Mutating a minibinder against an SMI1/KNR4 family protein

The target was an SMI1/KNR4 family protein from Rubripirellula obstinata.

Target sequence: MVDRNSIRNLPAPQVLVDLIAANRWRHPGDDTLRKVVPMIRYPLRFLPSLEEMAFESATSIADDPKYSKLFREYRSSITTDTRDLPWLNMDRAFFVATNKVPGDDLAIALDYRTSATNPRVVASEWTDDGVLWCPVAATFTEFVDLIDL

Starting minibinder sequence: NRYARKAGREFRFVFFLVKKIAPDSPEIIEQFSKTYSDFMEEVGYLDEEKYKEFEKRLKPILDKIIAVKEEQEQ

Backbone model:
């Protein structure tokens, strides 16, 4: 079965699909976002379509077997569900917002390890040892409420 | 530009790797700096072909970083 509202074989939450269709999935303003996602201090771009989310979530270097171990080690990335946050299984997640400025490396992601239909929301935080994934909201619908969409 | 934003994330991460793993390698630092400088000159005009070219140029830098890391772990 082909699911047109799927990203990387993960079903997009219906709330997200509806917000995109209504042109309401947009940056909620710096004051609101800073309160909800305090670990990201630089400008974010809310990705305006599922296609953009798929594009931004894909990577060629990190998925290359030669380099993937290095990327996983310093981005707290796993390919199995054996570790919880700050580790993230990239095969069960996709980005809904990323850096606005070329040269930044920032993301808000949906993490489907907690629910197939209402995933939790996590965000990247840079540290001296690389990227950690931090909880933002227990469910996507909670996140939408927190940012007043 | 979507390719510039995506490539920029890769450059940001490779910069982190240079600083973390090979901060004392002038060869790696110089190669990364040249590649990043070239990227920034084209950041407004990046298309899929140029994006792939920059990924190709990052790979030898990553190869050298991996080699340094493996020496450190011995």

All structures and binding effects below were computed from modelled interfaces, not measured.

1. Consequence of R9Q, F13L and F16W: weaker predicted binding than the starting design, which remained the incumbent. In the binder's first helix, Gln9 lost arginine's salt bridge to target Glu56 and hydrogen bond to Asn99. Leu13 no longer reached target Tyr74 or Trp126, and Trp16 exchanged Tyr74 for Asp128. Reduced aromatic packing plausibly contributed, although no mutation was isolated.

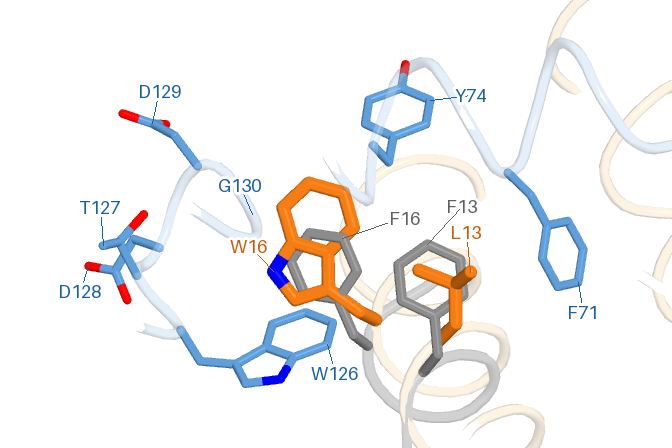
F16W and F13L near target Phe71, Tyr74 and Trp126, with old side chains gray, new ones orange and target residues blue. These views use one predicted model apiece and draw its polar contacts as dashes; the discussion ignores those that don't recur across predictions.

2. The K6V/R9N variant's predicted binding paralleled the incumbent's, and it was not retained. Binder Val6 still touched target Phe55 but lacked lysine's hydrogen bonds to the backbone. Asn9 gave up the Glu56 salt bridge, yet hydrogen-bonded to target Asn99 and the backbone of Gly103 and Asp105. These bonds, with a new bridge from binder Arg5 to Glu56, may have offset the losses.

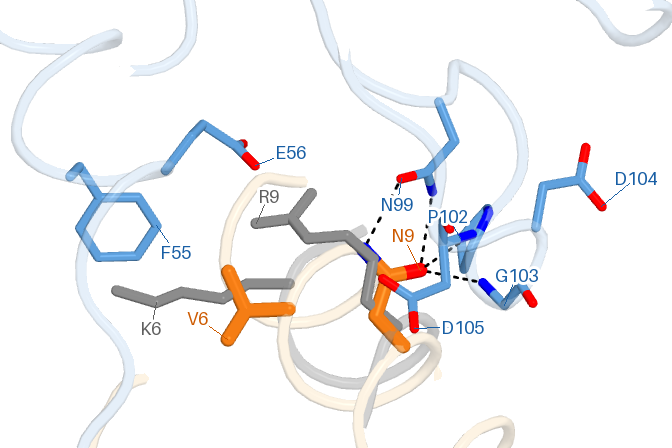
R9N and K6V near target Phe55, Glu56, Asn99 and Asp105.

3. In the R2F/K6D/D63S variant, the predicted hold on the target was far weaker. No reliable bound structure emerged, so the new contacts were unknown. Binder Arg2 had paired with target Glu51 and Glu52, Lys6 had bonded to the backbone of Phe55 and Ala58, and Asp63, in the third helix, had engaged Lys66 and Tyr67. Removing positive charge and adding negative charge beside an acidic target helix was probably unfavorable.

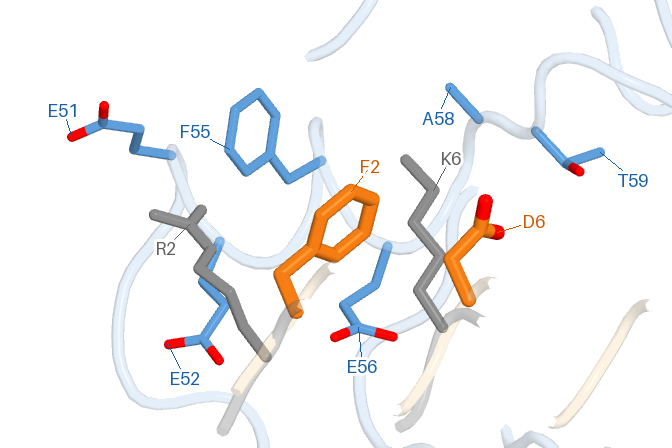
R2F and K6D near target Glu51, Glu52, Phe55 and Glu56.

4. I21M and I65A disfavored predicted binding. At binder position 21, methionine lay against target Leu70 in place of isoleucine's partner, Tyr74. Ile65 had only grazed Leu70, and alanine made no lasting contact. Binder Phe13 also lost target Trp126, and Leu58 lost Ile61, suggesting a wider disturbance of hydrophobic packing.

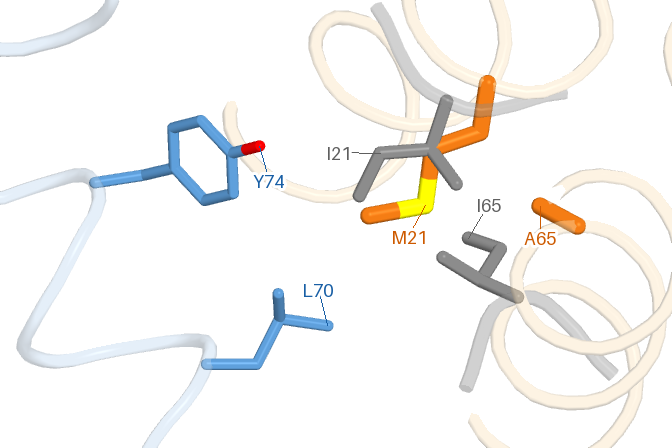
I21M and I65A near target Leu70 and Tyr74.

5. Consequence of R5Y, R12A and E55L: strengthened predicted binding, making this design the incumbent. Binder Arg5 had sat close to the like charge of target Arg45. Tyrosine kept the packing on Arg45, Lys100 and Pro102 and the backbone hydrogen bond to Asn99, presumably without the repulsion. Ala12 retained target Asp104 but lost Asp105 and Trp126. Leu55, in the third helix, gave up a hydrogen bond to target Ser60 and offered Ile61 a nonpolar partner. The gain could not be assigned to any one mutation.

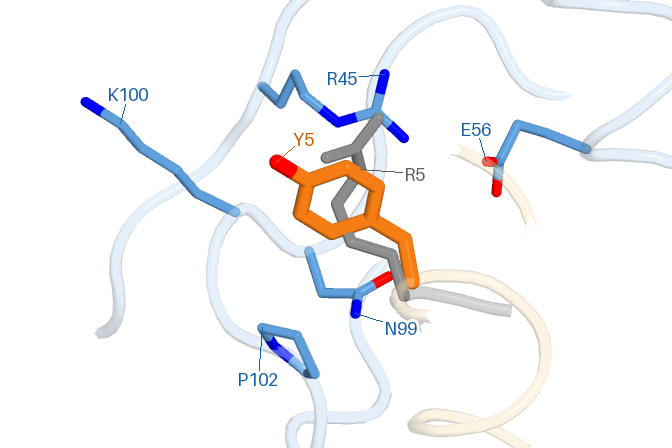
R5Y near target Arg45, Asn99, Lys100 and Pro102.

6. The N1S/I61V variant's predicted binding outperformed the incumbent's, and both mutations were carried forward. Neither the binder's N-terminal residue nor its position 61, in the third helix, touched the target steadily before or after. The contacts did not explain the improvement.

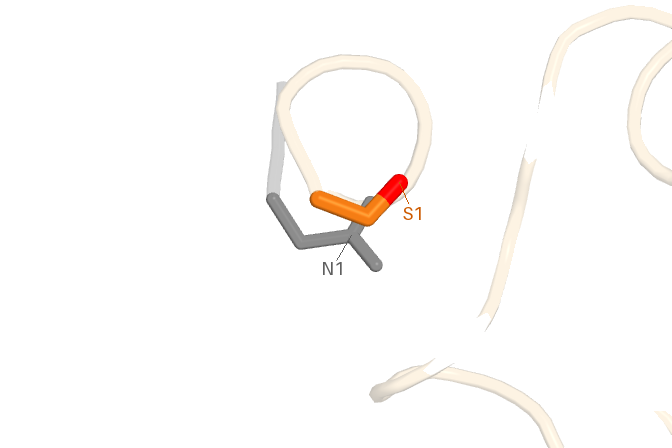
N1S, with no target residue close enough to draw.

7. In the Y3S/D63A variant, the modelled hold on the target was much weaker. Binder Tyr3 had rested against target Phe55, which serine scarcely reached. Ala63 lost aspartate's salt bridge to target Lys66 and hydrogen bond to Tyr67. Both substitutions left side chains apparently too short for their partners, and either could have caused the decline.

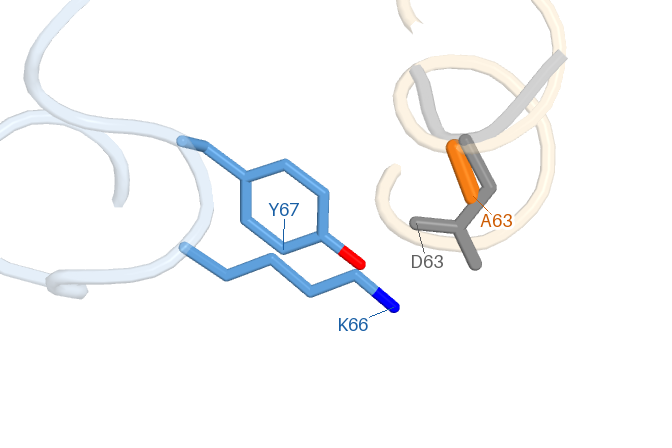
D63A near target Lys66 and Tyr67.

8. S37D, E41K and D47N had a neutral influence on predicted binding and were not kept. These positions, in the binder's second helix and the following loop, made no persistent target contact with either set of side chains. That probably explained why their charges could be changed.

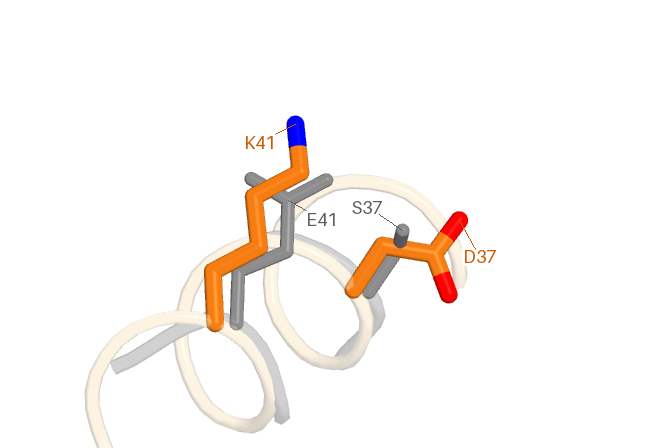
S37D and E41K, with no target residue near enough to show.

9. Consequence of F15A and T35A: preserved predicted binding, with no change of incumbent. Binder positions 15 and 35, in the first and second helices, stayed clear of the target before and after. Even a large aromatic ring appeared dispensable here.

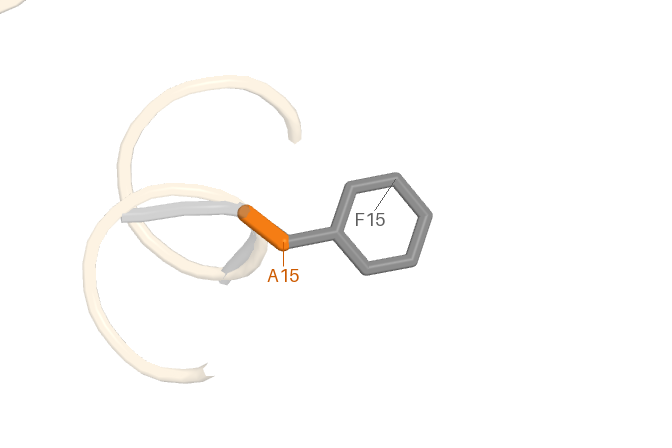
F15A, with no target residue within drawing distance.

10. The F15A/S37D variant's predicted binding matched that of the incumbent, which stayed in place. Again, neither binder position engaged the target. The result agreed with designs 8 and 9, in which these mutations had different companions.

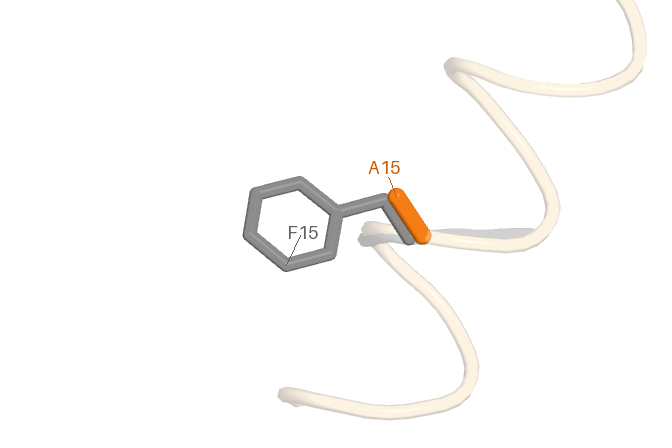
F15A, shown without target residues because none is close enough.

11. In the T35A/L46G variant, the predicted hold on the target was weaker. Neither binder position made steady target contact, but nearby Val43 lost its packing against target Pro102. Since T35A had been tolerated in design 9, L46G was the likelier cause. Glycine may have loosened the loop that followed the second helix.

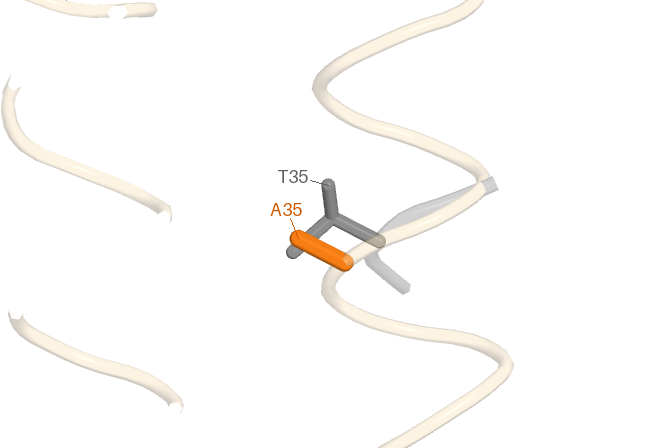
T35A, with no target residue close enough to appear.

12. P26K, I28V and L46G disfavored computed binding. All lay off the interface, the first two early in the binder's second helix. Binder Val43 again parted from target Pro102. The recurrence suggested that Leu46 supported this contact indirectly, although the other mutations could have contributed.

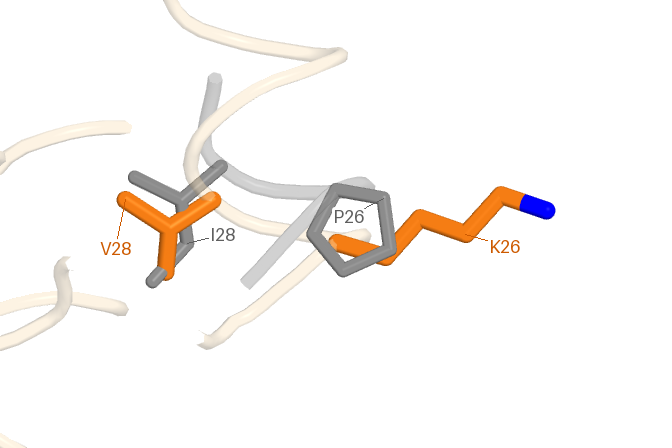
P26K and I28V, with no target residue in drawing range.

13. Consequence of F13N, L55I and D63A: greatly weakened predicted binding. Binder Phe13 had nestled among target Phe71, Tyr74, Arg75 and Trp126. Asparagine gained a hydrogen bond to Arg75 but lost Tyr74 and Trp126, probably a poor exchange in so aromatic a site. Ile55 kept target Ile61 and added Ser60, while Ala63 again forfeited the bonds to Lys66 and Tyr67.

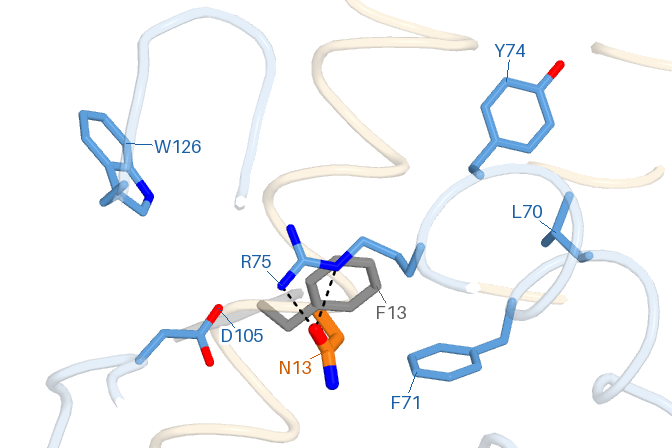
F13N near target Phe71, Tyr74, Arg75 and Trp126.

14. The F16Y/L17V variant's predicted binding fell far below the incumbent's. Binder Tyr16 kept most of phenylalanine's neighbors and hydrogen-bonded to the backbone of target Asp128 and Gly130, but lost Asp129. Val17, like leucine, touched target Leu70 and Tyr74. These modest contact changes did not explain so large a decline. The cost of burying a hydroxyl, or valine's smaller size and lower helix propensity, may have mattered.

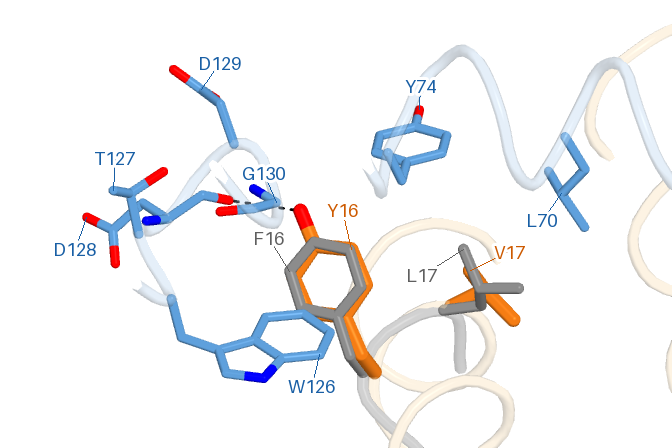
F16Y and L17V near target Leu70, Tyr74, Trp126 and Asp128 to Gly130.

15. In the R9K/V43I/K59L variant, the predicted hold on the target was far weaker. Binder Lys9 preserved the salt bridge to target Glu56 but lost the hydrogen bonds to its backbone and to Asn99. Ile43 left target Pro102, and Leu59 stayed against Tyr67 without lysine's salt bridge to Asp64. Comparison with design 2 hinted that hydrogen bonding mattered more than charge at position 9, though the accompanying losses left this uncertain.

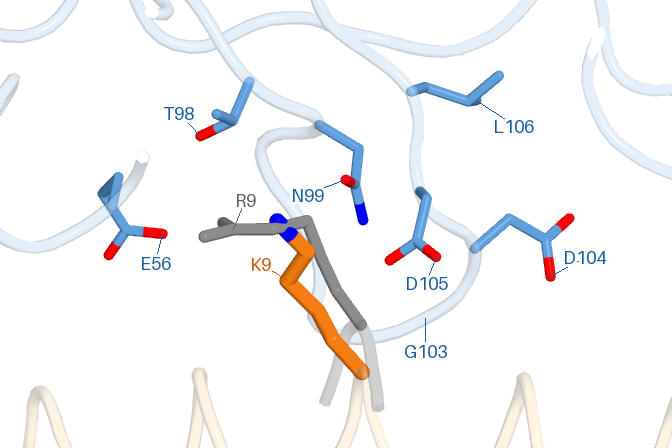
R9K near target Glu56, Thr98, Asn99 and Asp105.

16. A4I and D63N had a neutral influence on predicted binding, and the incumbent stood. Binder position 4 only brushed target Pro102 as either residue. Asn63 replaced the salt bridge to target Lys66 with a hydrogen bond and kept the bond to Tyr67. Set against the alanine and serine variants, this suggested that position 63 needed sufficient polar reach more than a negative charge.

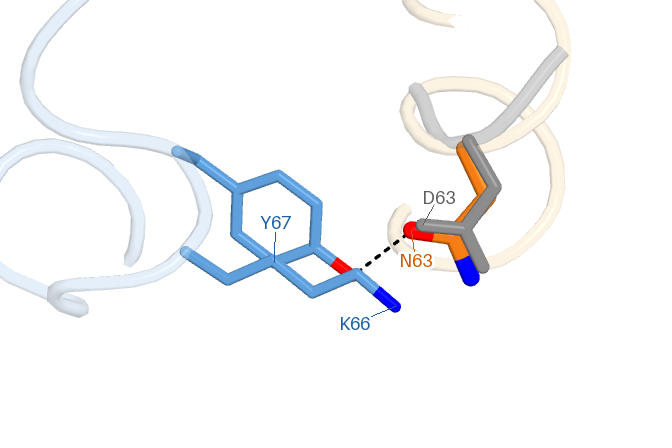
D63N near target Lys66 and Tyr67.

17. Consequence of R2H and F13H: sharply weakened predicted binding. Binder His2 hydrogen-bonded to target Glu52, but arginine's salt bridges to Glu51 and Glu52 were gone. His13 gained hydrogen bonds to target Arg75 and Asp105 yet lost Tyr74. Leucine and asparagine had lost Tyr74 too, suggesting that phenylalanine's larger nonpolar ring filled this site best.

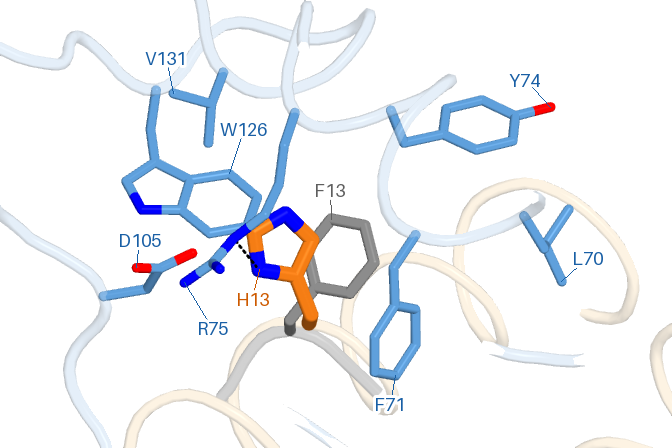
F13H near target Phe71, Tyr74, Arg75, Asp105 and Trp126.

18. The Y3E/Y36R/K69R variant's predicted binding greatly underperformed the incumbent's. Binder Glu3, like serine before it, made little contact with target Phe55, and it added negative charge near an acidic helix. Arg36 lost tyrosine's glancing contact with target Gly103 and may have altered the binder's own packing. Arg69 kept lysine's salt bridge to target Glu73 but left Tyr74. Their separate effects were unresolved.

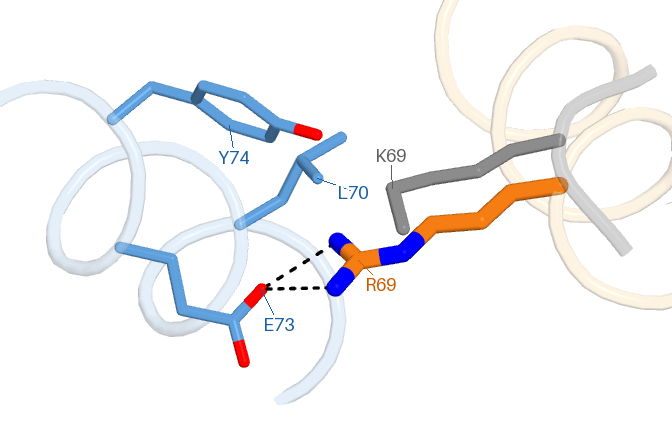
K69R near target Leu70, Glu73 and Tyr74.

19. In the Y5W/A12S/I66K variant, the modelled hold on the target was weaker. Binder Trp5 gained a hydrogen bond to the backbone of target Lys100 but lost Arg45. Ser12 withdrew from the target's Gly103 to Asp105 loop, where alanine had packed. The binder's new Lys66 still touched target Tyr67 and bonded to the backbone of the target's own Lys66. Binder Val43 also lost Pro102, so the added hydrogen bonds apparently did not repay the lost packing.

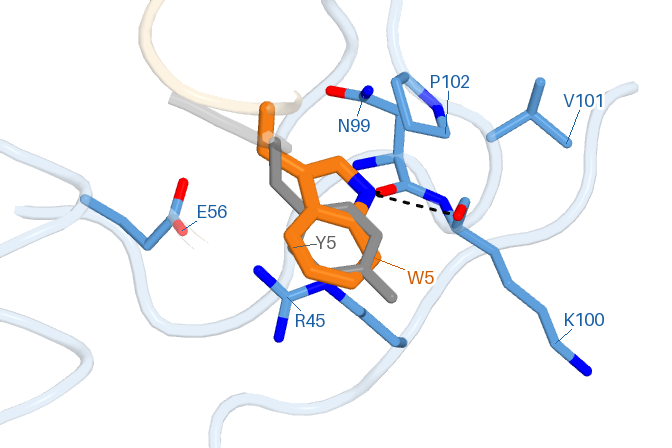
Y5W near target Arg45, Asn99, Lys100 and Pro102.

The best design overall was design 6, which carried N1S, R5Y, R12A, E55L and I61V. It had a confidently modelled interface and was predicted to bind better than the starting design.

Final sequence: SRYAYKAGREFAFVFFLVKKIAPDSPEIIEQFSKTYSDFMEEVGYLDEEKYKEFLKRLKPVLDKIIAVKEEQEQ

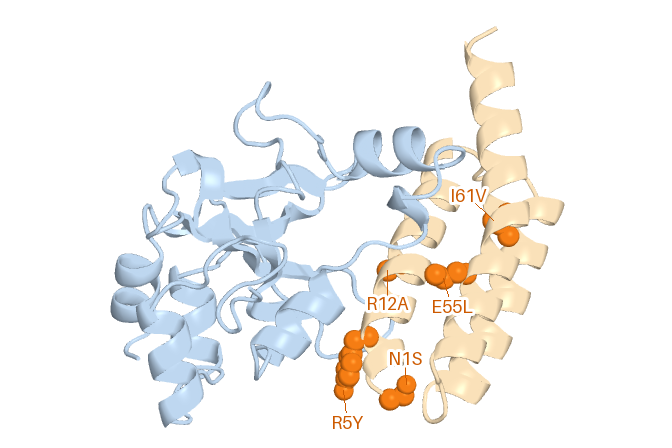
The final complex, with the target pale blue, the binder pale orange and side chains that differ from the start as orange spheres.

The predictions favored an interface carried by the binder's first and third helices, although every mutation was tested in combination. At its center, they favored phenylalanine at binder positions 13 and 16, with Leu17 and Ile21, against the target surface formed by Leu70, Phe71, Tyr74 and Trp126. Near the binder's N-terminus, they favored Arg2 beside target Glu51 and Glu52, an aromatic ring at position 3 on Phe55, and uncharged tyrosine at position 5 beside Arg45. Position 9 appeared to need a side chain that could hydrogen-bond to target Asn99, and alanine suited position 12.

In the third helix, the predictions favored binder Leu55 against target Ile61, Lys59 opposite Asp64, Lys69 opposite Glu73, and aspartate or asparagine at position 63 to reach Lys66 and Tyr67. Binder positions 15, 35, 37, 41 and 47 tolerated the changes tried. The results argued against acidic residues at binder positions 3 and 6, short side chains at 63, glycine at 46, and trading close packing at 13 for extra hydrogen bonds.